Mutations in a nanobody designed against a GNAT acetyltransferase

The target was an acetyltransferase (GNAT) domain-containing protein from Pseudomonadota.

Target sequence: MPDLHIVSMADAPRVAEAVAALLQELDPTGHRTATTLFPVVTETLSLQSVTGILATDEKGTAGLVMLNDCAAIYAGGRFGEITELWIRPDLRSQGLASRMLHKVREIGATRGWHRIEVGAPNRATWARTLAFYQREGFAEVGPRLRCLL

Starting nanobody, numbered sequentially along the chain: QVQLVESGGGPVEAGGSLRLSCAASGRTSSIFVMAWFRQAPGKEREFLSVLDLKSDETSIADSVKGRFTMSRDPAKITVYLQMNGLKPEDTAVYYCAAVSLLRSISSGLRRVEIDWGQGTQVTVSS

Here is the predicted structure of the unmutated complex.
């Protein structure tokens, strides 16, 4: 049973490995590796608004959830945003994602979050993960748009 | 600009020990993370250890846990990698890396940079 803990800067390599694995699954033509992500991971973890949760077992990194502590008037004030969720493939569909999301809810309760939000790239490539979130009580609130700068 | 100089590599018999050093110079006040990587011939560069300079917390890659330990000199920006129980598969070029957080005075924007040393060769004979 994987152990859950709050990410510290010393966890940056495990975070980088997990995010690299996630991004490779989302875009197999990409060339981002744990090494190339390492600087942006350390920068992101240095931000006070960022929290991570790692799941670890005897094989190493079992899962990752990355969170932003956000504020918006429409959300009733303070809320949480999930920016990455990754489960090692051999542990999928075994309840680890739900355990990690339970930890997110505990953090949110302590911090006074009114809700938790998560975005998806598109429904065709996101369907299994969307079904998981819907079973966990998430509902669609609208599309997310991006403008590159 | 940060300059990193690794030292302490060389040939060693299997089962032996080495202590690598990495001395940082230049704009060292902005460094907040130091790390060790290695690259064996024909393989990708792999993470070995990281040190958070603010908390002194370290971590070690699972592949070398129990054999390798990272530490620092508290008086200066110098980090060490103690390598015990060396095996032929530890043969690689070992790199030090430093991650700096910089801010532009004119814009206030934060920028993260990584600097690499030139590497030090470790060769473990059977």
């Amino acid at each position: 049973m994987p152990d859950l803990h709050i990410v510290s800067m010393a966890d940056a390599p495990r975070v980088a490995e997990a995010v690299a694995a996630l991004l490779q699954e989302l875009d197999p033509t990409g060339h981002r590796t744990a090494t190339t992500l390492f600087p942006v991971v350390t920068e992101t973890l240095s931000l006070q608004s960022v929290t991570g949760i790692l799941a670890t077992d005897e094989k190493g990194t079992a899962g990752l959830v990355m969170l932003n502590d956000c504020a918006a008037i429409y959300a009733g004030g303070r809320f949480g945003e999930i920016t990455e969720l990754w489960i090692r493939p051999d542990l999928r569909s075994q309840g680890l994602a739900s355990r990690m999301l339970h930890k997110v809810r505990e953090i949110g309760a302590t911090r006074g979050w009114h809700r938790i939000e998560v975005g998806a790239p598109n429904r065709a490539t996101w369907a299994r993960t969307l079904a998981f979130y819907q079973r966990e009580g998430f509902a669609e609130v609208g599309p997310r748009l991006r403008c590159l700068l | 600009q940060v300059q990193l100089v690794e030292s302490g590599g060389g040939p060693v018999e299997a089962g032996g020990s080495l202590r690598l050093s990495c001395a940082a110079s230049g704009r060292t006040s902005s460094i907040f993370v130091m790390a060790w990587f290695r690259q064996a011939p024909g393989k990708e560069r792999e993470f070995l250890s990281v040190l958070d300079l603010k908390s002194d917390e370290t971590s070690i890659a699972d592949s070398v846990k129990g054999r390798f330990t990272m530490s620092r000199d508290p008086a200066k920006i110098t980090v060490y990698l103690q390598m015990n129980g060396l095996k032929p598969e530890d043969t690689a070029v070992y790199y030090c890396a430093a991650v700096s957080l910089l801010r532009s005075i004119s814009s206030g924007l934060r920028r993260v940079e990584i600097d690499w040393g030139q590497g030090t060769q470790v060769t473990v004979s059977s």

All structures and binding effects here were model predictions, and experiments might show otherwise.

In the first step, the paired substitutions p.Phe32Ser and p.Ser59Asn enhanced predicted affinity. In CDR1, Ser32 only grazed target Met9 and Thr42, where phenylalanine had packed. In CDR2, Asn59 kept serine's packing and hydrogen bond to the backbone of target Ala10, and added a bond to Asp11. Binder Val99 also gained contact with target Pro39 and Thr42, and binder Leu101 with Glu43. Neither mutation could be credited alone, and both entered the working design.

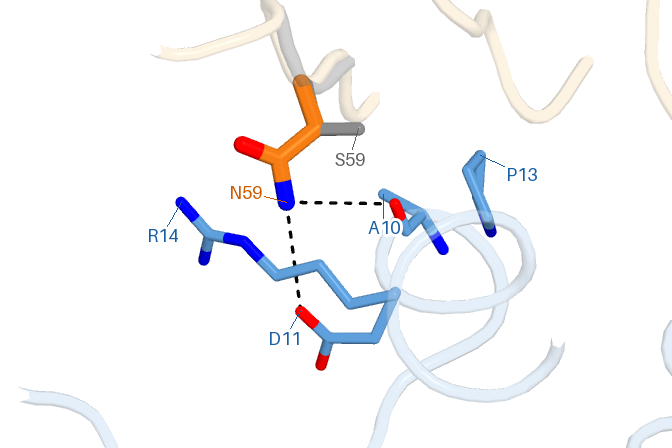
p.Ser59Asn near target Ala10, Asp11 and Arg14, with the old side chain gray, the new one orange and target residues blue. The close-ups each come from a single predicted structure, whose polar contacts are dashed; a bond that most other predictions lack is treated as absent in the text.

Next came p.Ser32Arg, which tended to improve modelled binding. Arginine packed against target Met9 and Thr42, probably because its long, flexible chain spanned a gap that serine left open. It was carried forward in the working design.

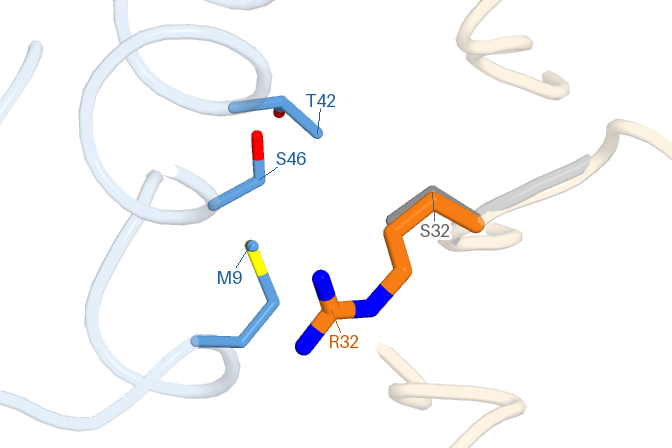
p.Ser32Arg beside target Met9, Thr42 and Ser46.

When p.Arg32Asn and p.Arg110Thr were put into the binder, predicted affinity fell sharply. Asn32 made no stable contact, while Thr110 in CDR3 lost arginine's packing on target Leu47 and only brushed Glu43. Shorter reach and lost positive charge were both possible causes. The pair was discarded.

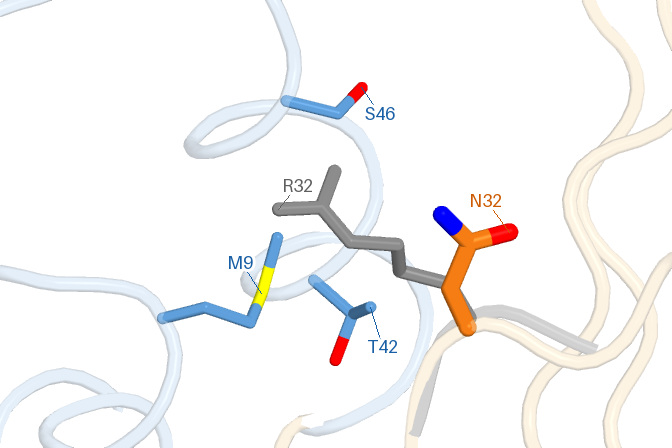
p.Arg32Asn beside target Met9, Thr42 and Ser46.

The CDR2 mutation p.Asp52Asn greatly weakened computed affinity and was dropped. Both side chains packed on target Met9, so the contacts did not explain the loss. As the two are nearly alike in size, the carboxylate may have mattered, perhaps by supporting the loop's shape.

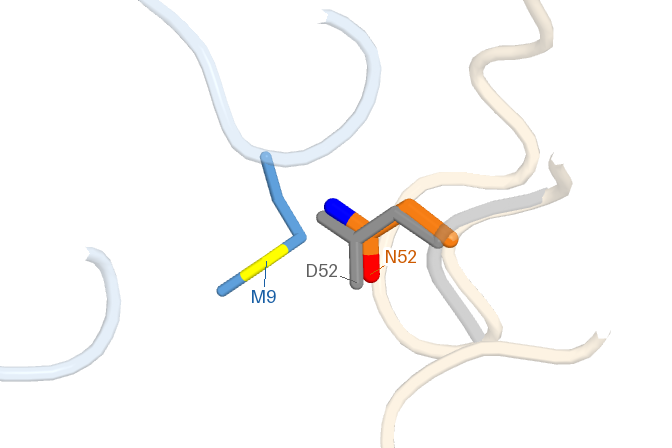
p.Asp52Asn beside target Met9.

With the working design as the baseline, p.Arg110Pro and p.Ile114Leu left predicted affinity about level. In CDR3, Leu114 packed on target Pro39 as its isomer had, while Pro110 gave up Leu47 and barely reached Glu43. The arginine's contact with Leu47 thus appeared dispensable, at least in this pairing. Neither mutation was retained.

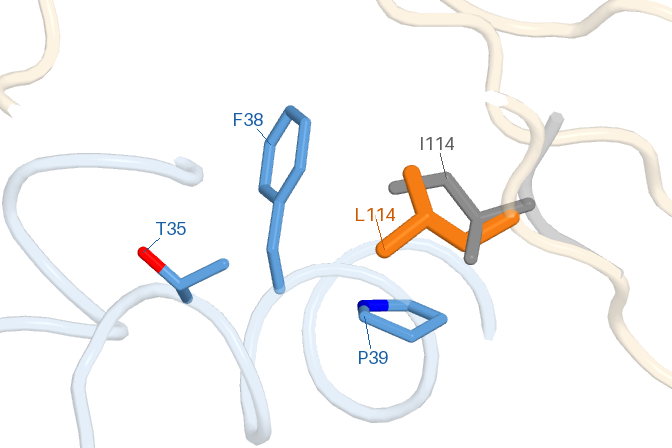
p.Ile114Leu near target Thr35, Phe38 and Pro39.

The next step combined p.Arg32Phe and p.Arg111Val. Relative to the working design, modelled affinity was much lower. Phe32 still packed on target Met9 and Thr42, but Val111 lost arginine's faint contact with Glu43. Binder Asn59 also lost its bond to target Asp11, and binder Val99 its packing on Thr42. Either the rigid ring or the removal of positive charges near Glu43 could have been responsible, and both arginines were kept.

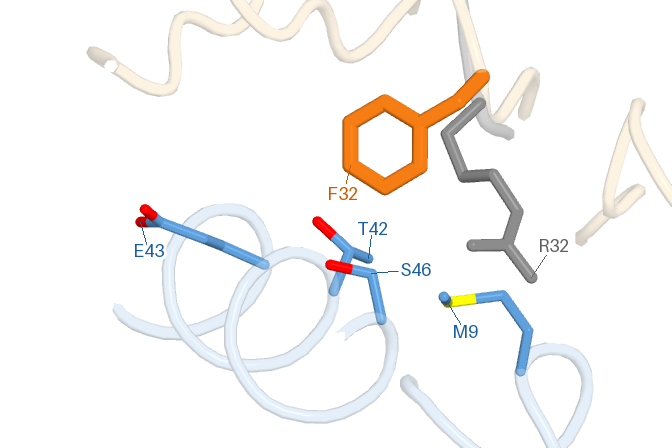
p.Arg32Phe near target Met9, Thr42 and Glu43.

The p.Val99Glu substitution in CDR3 strongly reduced predicted affinity and was rejected. Valine had rested against target Phe38, Pro39 and Thr42, whereas the glutamate variant could not be placed on the target with confidence. Burying a charge against this largely nonpolar patch, near the acidic Glu43, was probably too costly.

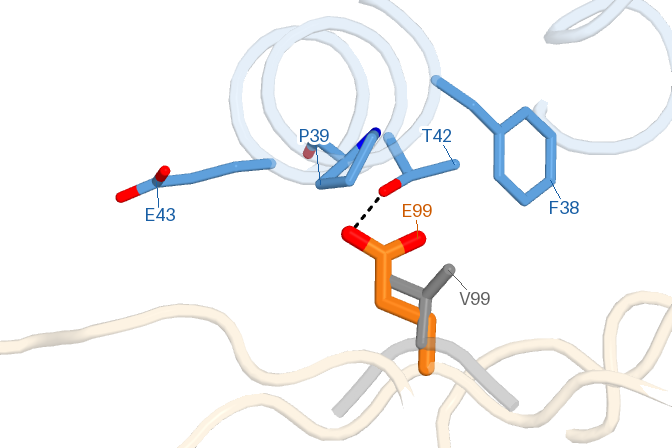
p.Val99Glu near target Phe38, Pro39, Thr42 and Glu43.

This was followed by p.Glu57Asp in CDR2, which tended to leave computed binding alone. The shorter acid lost the hydrogen bond to target Ser8 and most of the packing on Ala10, suggesting that these contacts contributed little. Glu57 stayed.

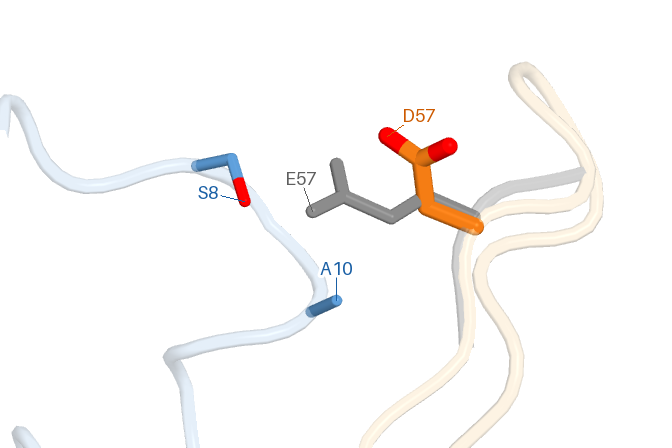
p.Glu57Asp beside target Ser8 and Ala10.

When p.Asn59Gly was introduced, predicted affinity held about steady. Glycine lost the hydrogen bonds to the target's Ala10 backbone and to Asp11, and only skimmed Ala10. Such bonds may gain little over bonds to water, and the result cast doubt on Asn59 as the source of the first step's gain. The working design was unchanged.

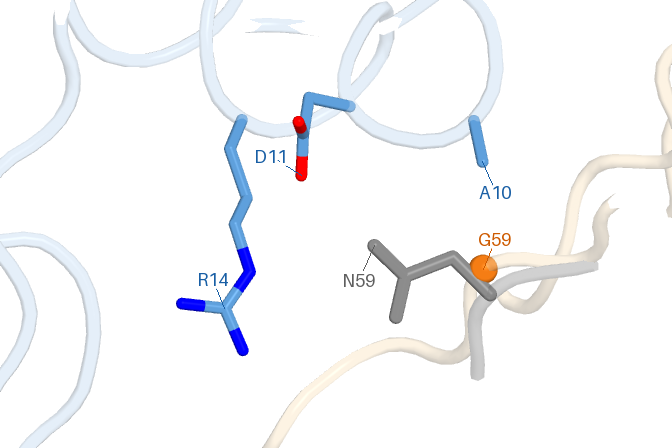
p.Asn59Gly near target Ala10, Asp11 and Arg14.

The mutation p.Val99Ala markedly weakened modelled affinity and was not kept. Alanine touched target Thr42 but no longer Phe38 or Pro39. Binder Arg32 and Val33 lost Thr42, binder Leu101 moved from Glu43 to Ser46, and binder Ile114 gained Phe38. Valine's branched side chain apparently filled space that this rearrangement could not make up for.

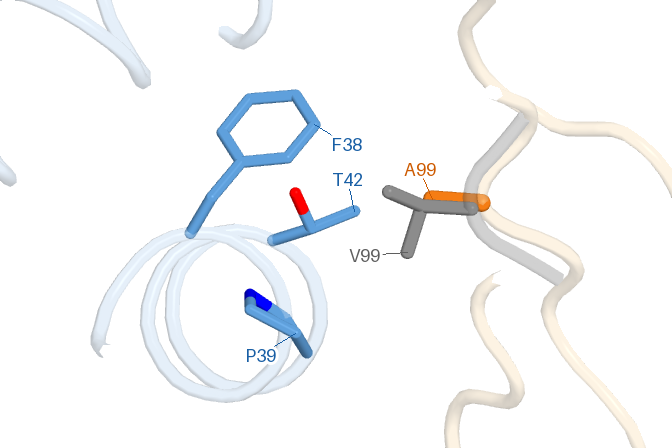
p.Val99Ala near target Phe38, Pro39 and Thr42.

Against the same baseline, p.Val33Met and p.Glu57Ser lowered predicted affinity substantially and were discarded. Met33 in CDR1 kept valine's contacts with target Met9, Phe38 and Thr42, while Ser57 lost the Ser8 bond and only grazed Ala10. Binder Arg32, Ala35 and Asp52 lost packing on target Thr42, Phe38 and Met9, respectively, although new contacts formed elsewhere, including a bond from binder Asn59 to Arg14. Since Asp57 had shed the same contacts harmlessly, crowding by methionine seemed the likelier cause, but it was not tested alone.

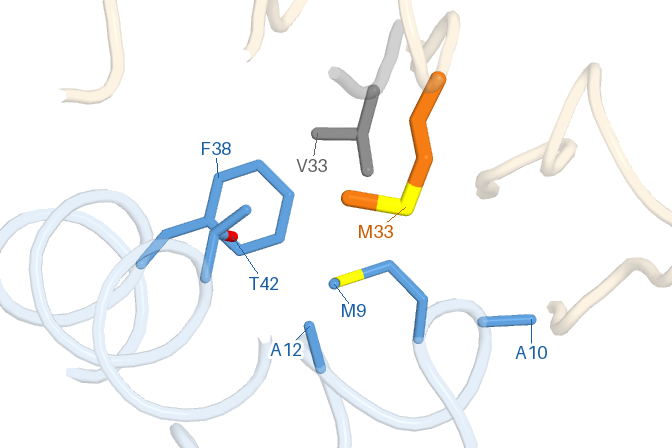
p.Val33Met near target Met9, Phe38 and Thr42.

Then came p.Thr58Ala in CDR2. Relative to the working design, computed affinity was neither appreciably raised nor lowered. Both residues made only marginal contact with target Ala10, so there was probably little to lose. Thr58 remained.

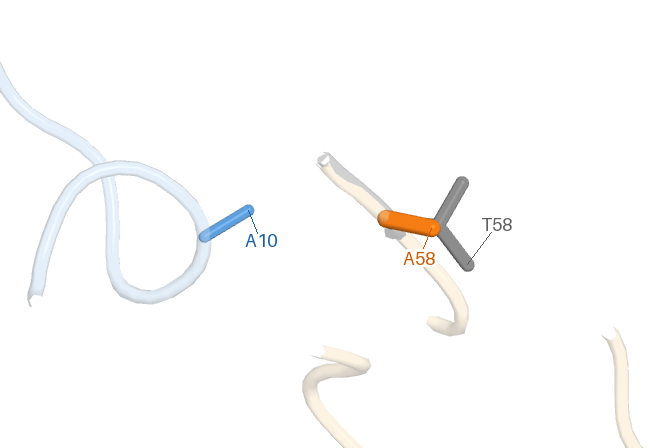
p.Thr58Ala beside target Ala10.

The p.Leu101Arg substitution in CDR3 reduced predicted affinity and was set aside. Arginine packed on target Glu43, as leucine had, but formed no salt bridge despite the opposite charge. A compact nonpolar side chain may have suited this spot better.

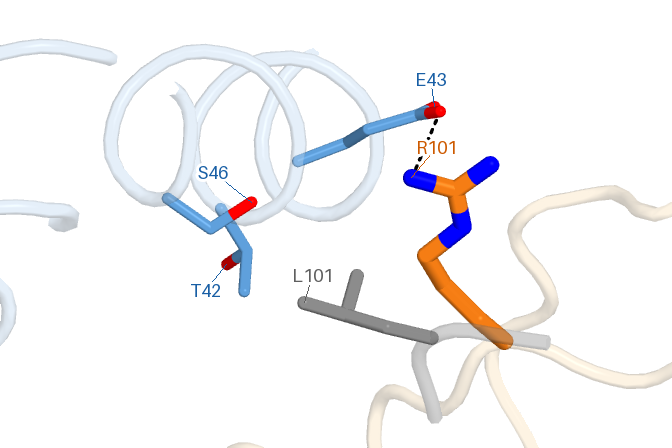
p.Leu101Arg near target Thr42, Glu43 and Ser46.

A further step paired p.Val99Ile with p.Val112Trp, which tended to worsen modelled binding. Ile99 kept target Phe38, Pro39 and Thr42, and Trp112, also in CDR3, added Thr42 to its contacts with Pro39 and Glu43. However, binder Val33 lost target Phe38 and Thr42, and binder Leu101 lost Glu43. The combined bulk seemed to displace neighbors, and both valines were retained.

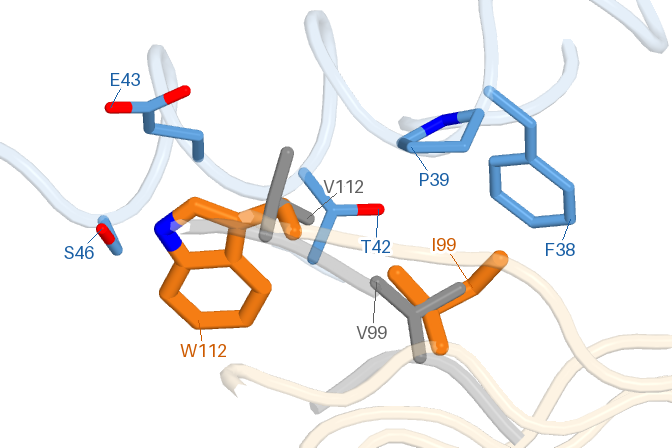
p.Val99Ile and p.Val112Trp near target Phe38, Pro39, Thr42 and Glu43.

When p.Arg32His was put into the binder, predicted affinity fell. Histidine packed on and hydrogen-bonded to target Thr42 but lost Met9. Binder Val50 gained target Phe38, while binder Asn59 lost Asp11 and Val99 lost Thr42. The new bond apparently could not replace arginine's reach or charge, so Arg32 stayed.

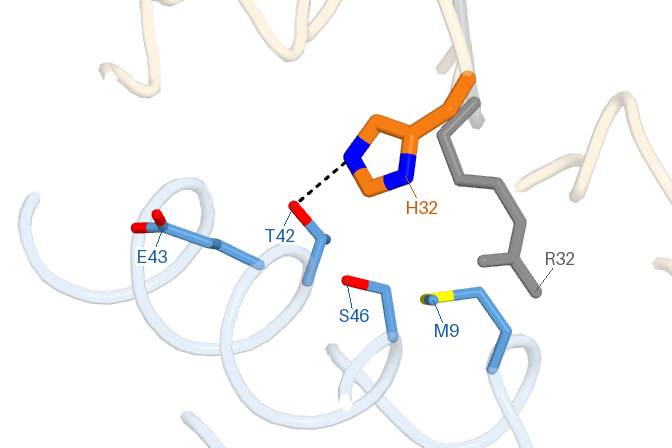
p.Arg32His near target Met9, Thr42 and Glu43.

Together, p.Ala35Tyr and p.Leu101Lys greatly weakened computed affinity. In CDR1, where alanine had packed on target Phe38, Tyr35 also reached Ala10 and Pro13 and bonded to the Met9 backbone. Lys101 made no lasting contact. The binder shifted, its framework gaining contacts with target Pro13, Thr33 and Thr35, while its Arg32 lost Met9 and Thr42 and its Val33 lost Phe38. Tyrosine may have wedged the surfaces out of register, though lysine could also have contributed. Both were dropped.

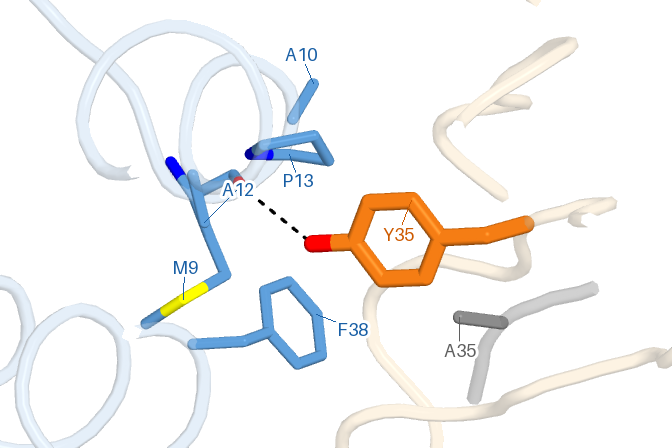
p.Ala35Tyr near target Met9, Ala10, Pro13 and Phe38.

The best design overall came from the second step and carried p.Phe32Arg and p.Ser59Asn relative to the start. It was predicted to bind far better than the starting nanobody, with a confidently modelled interface.

Final sequence: QVQLVESGGGPVEAGGSLRLSCAASGRTSSIRVMAWFRQAPGKEREFLSVLDLKSDETNIADSVKGRFTMSRDPAKITVYLQMNGLKPEDTAVYYCAAVSLLRSISSGLRRVEIDWGQGTQVTVSS

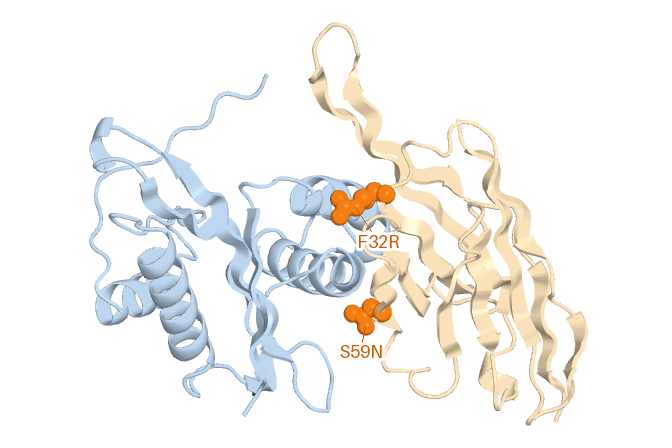
The final complex, with the target pale blue, the binder pale orange and side chains differing from the start as orange spheres.

Overall, the predictions favored a close fit to the helical surface formed by target Met9, Phe38, Pro39, Thr42 and Glu43. In the binder, they favored a long arginine at position 32 spanning Met9 and Thr42, a compact, branched valine at 99, aspartate at 52 and leucine at 101. Val33, Ala35 and Val112 seemed best left small, although each was enlarged only alongside another mutation. Framework contacts, including a salt bridge from binder Asp62 to target Arg14, went untested. Binder positions 57, 58 and 59 tolerated smaller residues, and 110 and 114 tolerated a joint change. The predictions argued against charge or a cavity at 99, neutralizing Asp52, a basic residue at 101, and gaining bulk or hydrogen bonds at the expense of the central packing.